# Tracing side-chain swaps in a minibinder against a VHS domain-containing protein

The target was a VHS domain-containing protein from Bilateria.

Target sequence: MEFLLGNPYSTPVGQCIERATDGGLQSEDWTLNMEICDIINETDEGPKDAMRALKKRLSGNKNYREVMLVLTVGCSCVQLDLKAYVAIPQR

Starting binder sequence: PLPFSVEDVLKQLGVNKKGLSQSADISADIAALDAVFREMEEAYKIIVDPKTSPEERVRYVDRFFELNREALNLMREILRKKRAAQ

This is the structural model for those sequences.
Amino acid sequence: MEFLLGNPYSTPVGQCIERATDGGLQSEDWTLNMEICDIINETDEGPKDAMRALKKRLSGNKNYREVMLVLTVGCSCVQLDLKAYVAIPQR
Amino acid sequence: PLPFSVEDVLKQLGVNKKGLSQSADISADIAALDAVFREMEEAYKIIVDPKTSPEERVRYVDRFFELNREALNLMREILRKKRAAQ
């Protein structure tokens, strides 16, 4: 199973990101967002795990509330890759 | 879009306005955070506008991330100053 990644939300940072980007949130969870940035910085796997979880929430997502939450969780370590996944309707 | 609220941030950080809103240093950080949030709202509007060109969208996503990092830095500073004032 080396080439099949598990659920991106099952990692320590992924669990935080799932909660922080859930469209059911009343408002941004800024203390959680700060914690996510700390976890990303603390581990070698943090940036990759965070990117996988952010991409999972963002990919094909038409829920603008969840898209904005993903952008507010974004850190410099994931900045470039998220740009490619921002879905915008075409006319 | 979600409103970015400085009041909500202060509530989440446990910053009591009664004891801390009179500090000039913390008041300046709060005002700076509010300004950052206003710019984040404007950048977000551009990012999600379907008429925004791909090149412009990339620039505003970059700007939004820069603003988000500054907002988090200000929140950390507010927390640090709150703890020092105890």

Every structure and every judgment about binding here came from a computed prediction, not a measurement.

## 1. Phe64Lys and Arg69Ser

The first variant, Phe64Lys with Arg69Ser, was predicted to be damaging relative to the starting design. On binder helix 4, Phe64 had rested against target Leu71 and Thr72, while Arg69 only grazed target Gln79. The variant could not be placed reliably. Putting a charge against a largely nonpolar patch was the likelier cause, though the swaps were not tested separately.

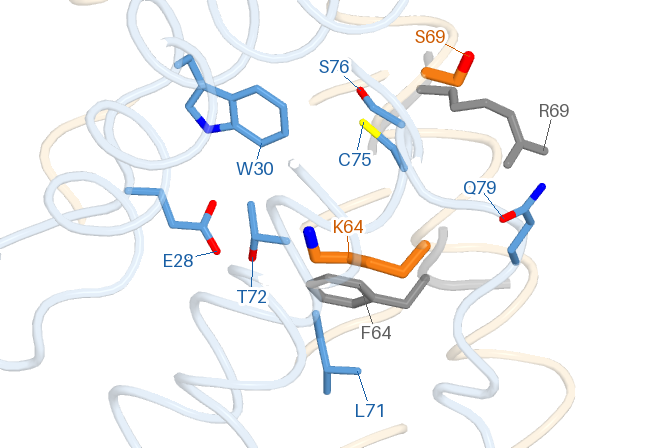
Phe64Lys and Arg69Ser near target Leu71, Thr72 and Gln79, with old side chains gray, new ones orange and target residues blue. Only one of the repeated predictions is pictured each time, with dashes for its possible hydrogen bonds; only those that persist from model to model count as bonds in the text.

## 2. Leu13Asn and Arg57Leu

Leu13Asn with Arg57Leu was predicted to be severely damaging. Leu13, on binder helix 1, had brushed target Thr31 and Met34, and Arg57, on helix 4, had just reached target Val86. Such faint contacts did not explain why no dependable complex emerged.

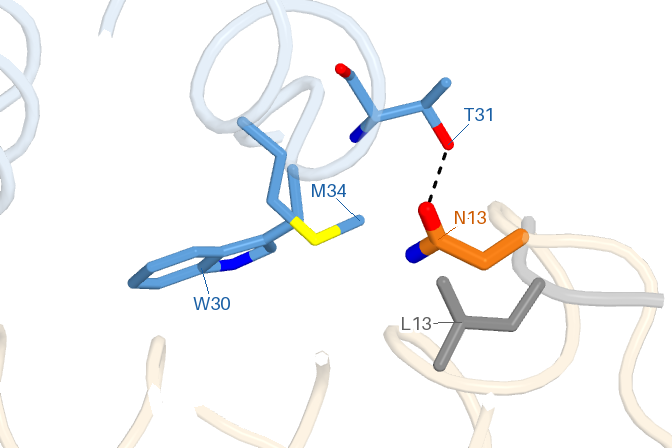
Leu13Asn beside target Trp30, Thr31 and Met34.

## 3. Gln12Ala and Val61Met

The prediction for Gln12Ala with Val61Met was also strongly damaging. Gln12, on binder helix 1, had hydrogen-bonded to the backbone of target Glu28 and Trp30, and Val61, on helix 4, had sat against target Lys83 and Val86. The binder's placement became uncertain. Alanine's side chain cannot form hydrogen bonds, which offered one explanation, although the longer methionine may also have fitted poorly.

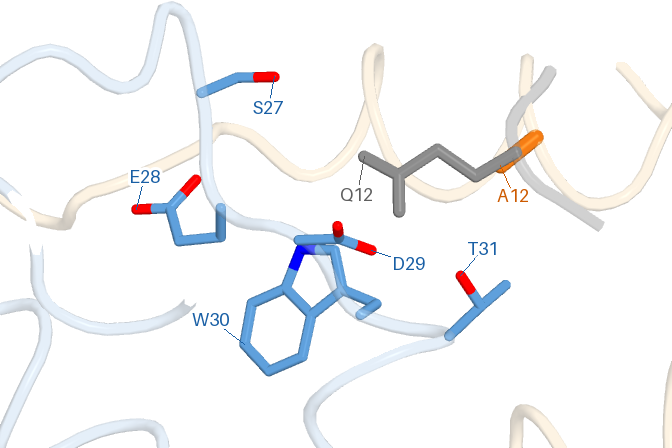
Gln12Ala, laid onto the earlier design's pose, near target Glu28 and Trp30.

## 4. Asp8Asn and Arg69Ala

Together, Asp8Asn and Arg69Ala were predicted to be advantageous, and this variant became the working design. On binder helix 1, Asn8 kept aspartate's hydrogen bond to target Ser27 and added one to the backbone of target Glu28. Binder Gln12 gained a bond to the backbone of target Thr31, while Ala69 gave up arginine's marginal contact. A neutral amide that can donate hydrogen bonds plausibly suited this acidic target loop better than a negative charge, but the credit belonged to the pair.

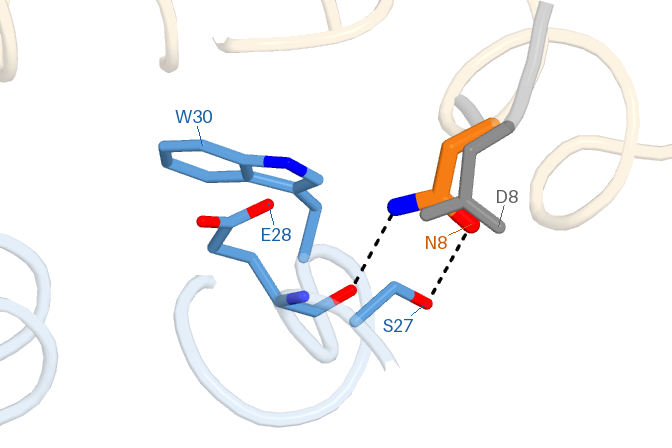
Asp8Asn beside target Ser27, Glu28 and Trp30.

## 5. Gln12His and Asp62Glu

Against the new working design, Gln12His with Asp62Glu was predicted to be highly damaging. Binder Gln12 had bonded to the backbone of target Glu28, Trp30 and Thr31, and Asp62, on helix 4, had formed a salt bridge with target Lys83. No trustworthy arrangement remained. Because glutamate preserved the charge, suspicion fell on histidine, whose rigid ring may not have reproduced glutamine's bonding geometry.

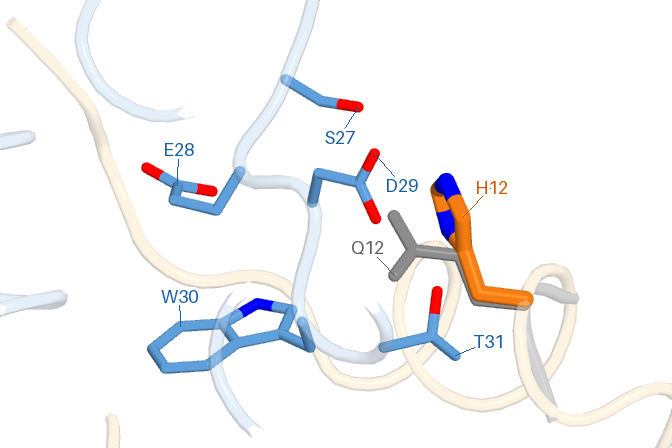
Gln12His, overlaid on the earlier design's pose, beside target Ser27 through Thr31.

## 6. Asp62Glu and Leu72Gly

Combining Asp62Glu with Leu72Gly was predicted to be severely damaging. Leu72, on binder helix 4, had leaned on target Trp30, whereas glycine made no stable contact. The binder shifted, Glu62 lacked the salt bridge to target Lys83, and binder Leu2, Phe4 and Gln12 each lost some packing. Glycine both removes a nonpolar side chain and tends to loosen helices, so the broken salt bridge may have been a consequence of that swap.

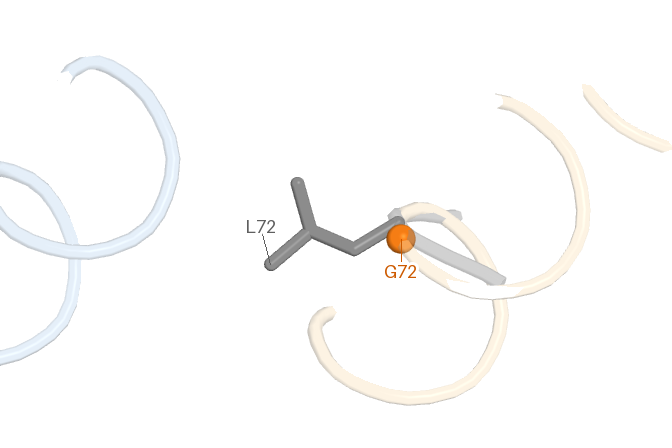
Leu72Gly, with the old binder laid onto the new pose and no target residue close enough to draw.

## 7. Leu2Glu and Gln12Phe

Leu2Glu with Gln12Phe was predicted to be very damaging. Leu2, in the binder's opening loop, had lain against target Arg65. Glutamate might in principle have paired with that arginine, but the complex was too uncertain to read. Phenylalanine offered a bulky ring with no means of replacing glutamine's hydrogen bonds, a plausible source of the loss.

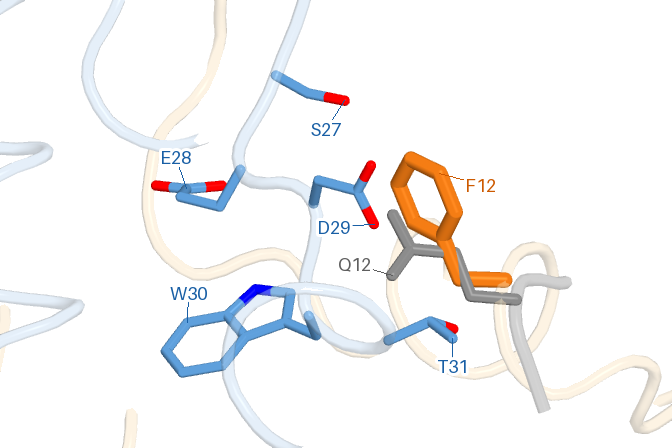
Gln12Phe near target Glu28, Asp29, Trp30 and Thr31.

## 8. Gln12Ile and Asn68Asp

A strongly damaging effect was predicted for Gln12Ile with Asn68Asp. Asn68, on binder helix 4, had touched target Thr72 and hydrogen-bonded to its backbone. The variant found no convincing position on the target. Both swaps removed an amide that had bonded to target backbone, and neither replacement could ordinarily donate a side-chain hydrogen bond, so either could have contributed.

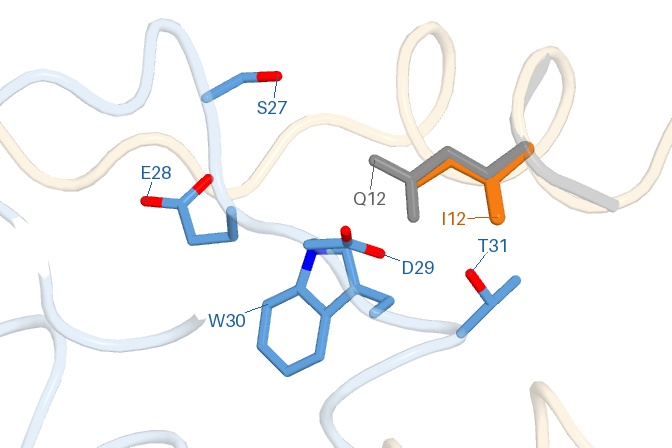
Gln12Ile, superimposed on the earlier design's pose, beside target Ser27 through Thr31.

## 9. Asn68Ser and Met75Ile

Asn68Ser with Met75Ile was predicted to be damaging. The shorter serine lost the bond to target Thr72. Farther along binder helix 4, Ile75 kept methionine's contact with target Trp30 and added target Met34, and binder Ala71 and Leu72 also gained packing. However, binder Phe4 lost target Thr72, and binder Gln12 lost its bond to target Thr31. The added packing apparently did not make up for these losses.

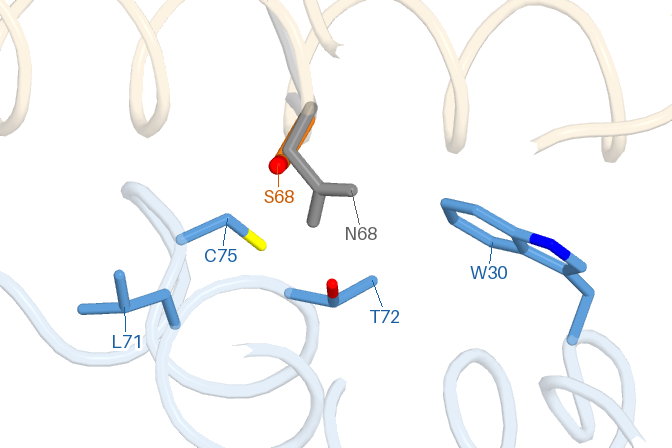
Asn68Ser among target Trp30, Leu71, Thr72 and Cys75.

## 10. Phe4Tyr and Tyr44Glu

Phe4Tyr with Tyr44Glu was predicted to be advantageous, and both swaps joined the working design. In the binder's opening loop, Phe4 had contacted target Glu28, Trp30, Met68 and Thr72, whereas Tyr4 kept only Glu28. On helix 3, Glu44 retained target Met68 but lost tyrosine's contact with target Leu71 and its bond to the backbone of target Tyr64.

Meanwhile, binder Ile47 and Val48 settled against target Met68, and Val48 also reached target Tyr64. Removing the large ring may have let helix 3 fit more closely, but the contacts did not clearly explain the gain, and neither swap was isolated.

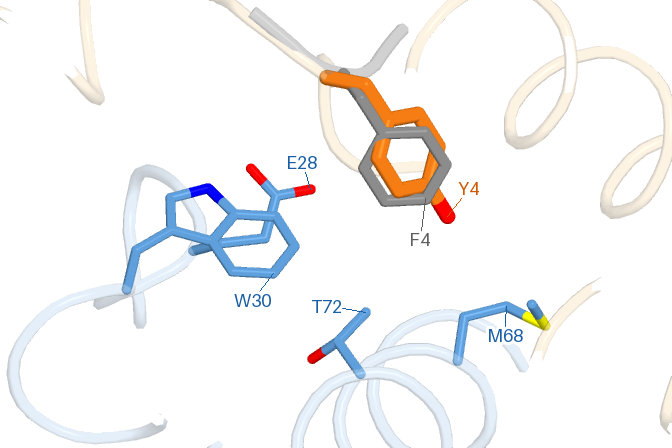
Phe4Tyr near target Glu28, Trp30, Met68 and Thr72.

## 11. Leu13Lys and Phe37Val

Compared with the updated working design, Leu13Lys with Phe37Val was predicted to be severely damaging. Phe37, on binder helix 3, had pressed against target Trp30, with binder Leu13 lightly touching target Thr31 and Met34. The new complex could not be modelled with confidence. Shrinking the ring to valine and adding a charge nearby may have spoiled the nonpolar surroundings of that tryptophan.

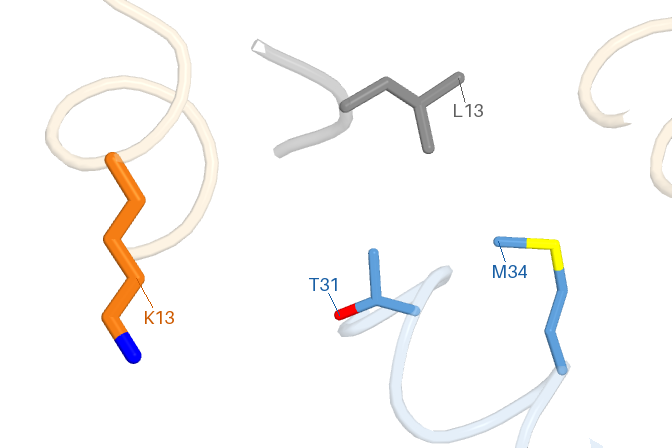
Leu13Lys, laid onto the earlier design's pose, near target Thr31 and Met34.

## 12. Tyr4Phe and Leu72Phe

The pairing of Tyr4Phe and Leu72Phe was predicted to be damaging. Binder Phe4 regained target Trp30 and Thr72. Binder Phe72 kept leucine's contact with Trp30 and extended to target Asn33, Met34 and Cys37. Broader contact thus did not mean better predicted binding. The larger ring at position 72 may have fitted awkwardly, though the contacts alone did not show this.

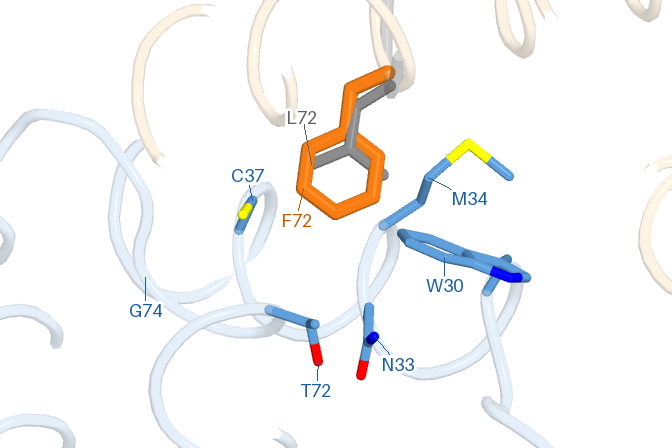
Leu72Phe beside target Trp30, Asn33, Met34 and Cys37.

## 13. Tyr4Asp and Ile47Leu

Tyr4Asp with Ile47Leu was predicted to be highly damaging. Binder Asp4 lost tyrosine's contact with target Glu28, and Leu47 only skimmed target Met68, where isoleucine had packed. Binder Phe65 lost target Gln79, although binder Asn68 gained target Trp30 and Cys75. Repulsion between aspartate and the acidic target loop, or leucine's different branching, could have been responsible.

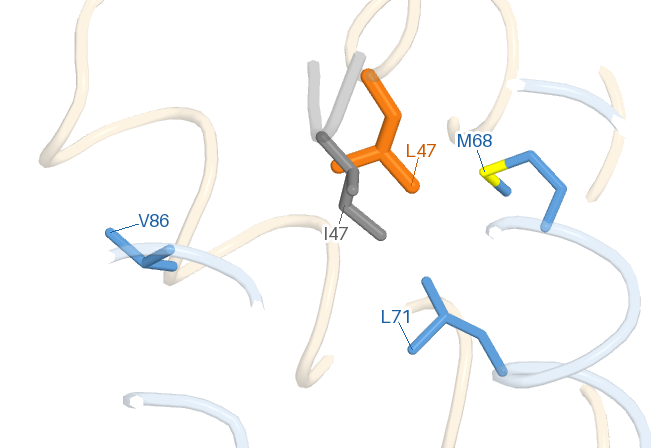
Ile47Leu near target Met68, Leu71 and Val86.

## 14. Asp62Glu and Phe65Trp

Asp62Glu with Phe65Trp was predicted to be tolerated, with essentially no change, so the working design stayed as it was. Binder Glu62 preserved the salt bridge to target Lys83. On the same helix, Trp65 kept phenylalanine's contacts with target Leu71, Gln79 and Leu82 and added a hydrogen bond to the Leu71 backbone, without evident benefit. This result suggested that the earlier losses involving Asp62Glu owed more to its partners, Gln12His and Leu72Gly.

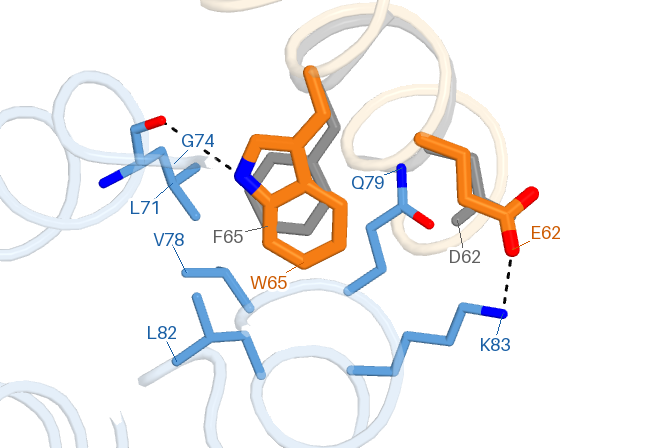
Phe65Trp and Asp62Glu beside target Leu71, Gln79, Leu82 and Lys83.

## 15. Arg57Gln and Asp62Glu

The prediction for Arg57Gln with Asp62Glu was neutral, and neither swap was kept. Binder Arg57 had rested on target Val86 in the working design, whereas Gln57 met target Ile88. Binder Glu62 again paired with target Lys83. Position 57 apparently did not need a positive charge, and position 62 accepted either acidic side chain.

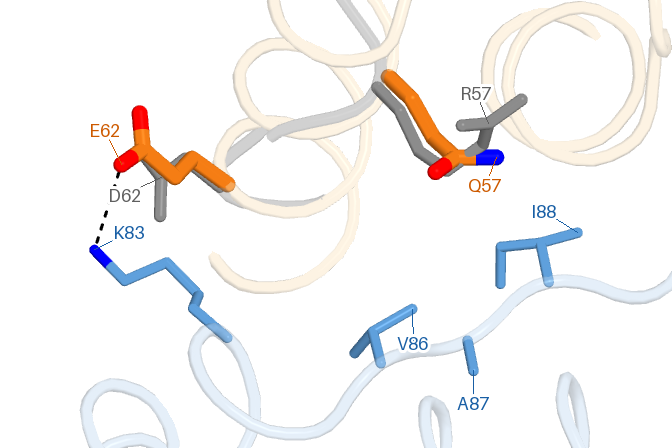
Arg57Gln and Asp62Glu near target Lys83, Val86 and Ile88.

## 16. Tyr4Phe and Phe65Leu

Tyr4Phe with Phe65Leu was predicted to be tolerated but brought no gain and was not adopted. Binder Phe4 again picked up target Trp30 and Thr72. Binder Leu65 held target Leu71 while losing Gln79 and Leu82, and binder Val61 also reached Leu71. Covering that leucine may have mattered more than having a ring. The result also pointed toward Leu72Phe as the costly swap in variant 12.

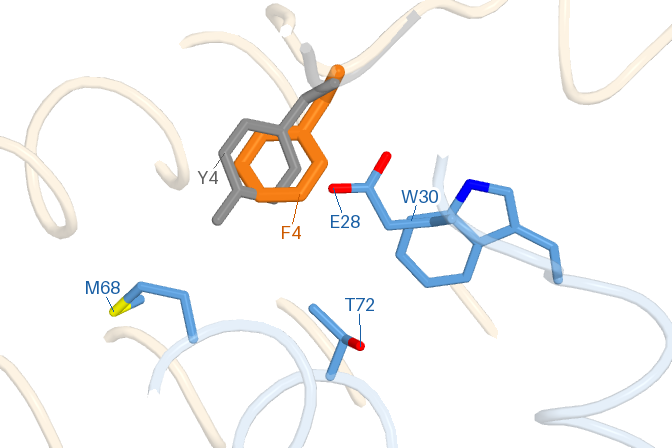
Tyr4Phe beside target Glu28, Trp30, Met68 and Thr72.

## 17. Gln12Ser and Glu44Ala

For Gln12Ser with Glu44Ala, the predicted effect was severely damaging. The binder had no reliable placement. Serine, though polar, was probably too short to reproduce glutamine's bonds to the backbone of target Glu28, Trp30 and Thr31. Alanine may also have sacrificed glutamate's packing against target Met68.

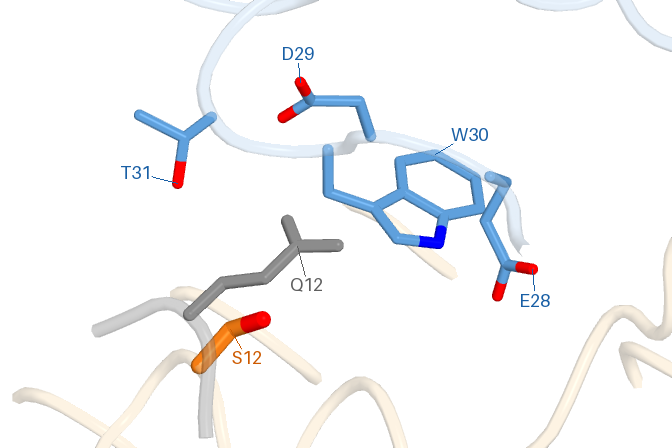
Gln12Ser near target Glu28, Asp29, Trp30 and Thr31.

## 18. Ile47Val and Leu72Ala

Ile47Val with Leu72Ala was predicted to be very damaging. Binder Ile47 had contacted target Met68, and binder Leu72 had contacted target Trp30. With both shortened, no credible complex formed in the model. Lost nonpolar packing was a reasonable inference, especially since variant 6 had also shrunk position 72 and fared badly.

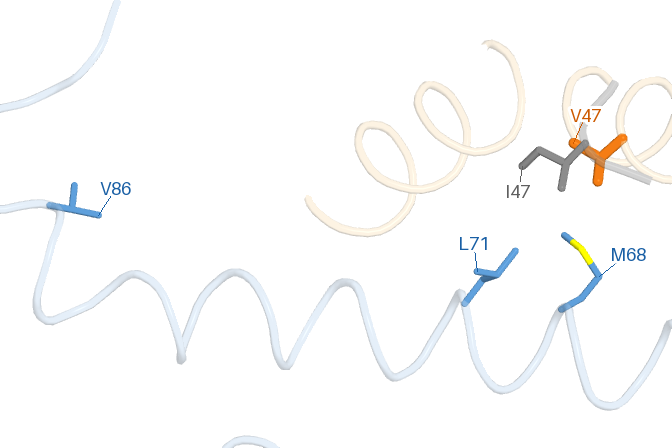
Ile47Val beside target Met68, Leu71 and Val86.

## The final design and what the target favored

The best design was variant 10, carrying Phe4Tyr, Asp8Asn, Tyr44Glu and Arg69Ala. Its predicted binding was far better than that of the starting design, and its interface was modelled with confidence.

Final binder sequence: PLPYSVENVLKQLGVNKKGLSQSADISADIAALDAVFREMEEAEKIIVDPKTSPEERVRYVDRFFELNAEALNLMREILRKKRAAQ

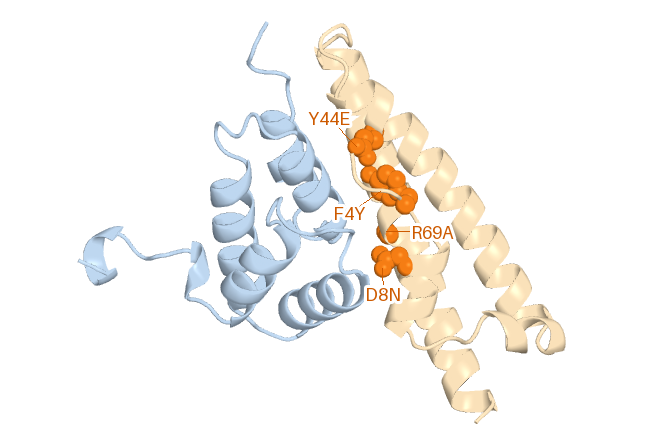
The final complex, with the target pale blue, the binder pale orange and side chains that differ from the start as orange spheres.

The predictions favored neutral amides facing the target's Ser27 to Thr31 stretch: asparagine at binder position 8 and, above all, glutamine at 12. Every variant that replaced Gln12 fared far worse, although each carried a second swap. They also favored nonpolar packing around target Trp30 from binder Val9, Phe37, Leu72 and Met75, with leucine at 72 outperforming variants that had smaller or larger residues there.

Along the target helices, the favored design placed binder Ile47 and Val48 against target Met68, binder Phe64 and a sizeable nonpolar residue at 65 against target Leu71, and binder Asn68 at the backbone of target Thr72. Either acid at binder position 62 could pair with target Lys83. Binder Arg76 paired with target Asp38 but was never varied.

On these predictions, a binder should keep its backbone-binding amides and avoid shrinking the side chains around target Trp30. Lysine at binder position 64, aspartate at 4 and polar residues at 13 also appeared only in damaging pairs and are best avoided.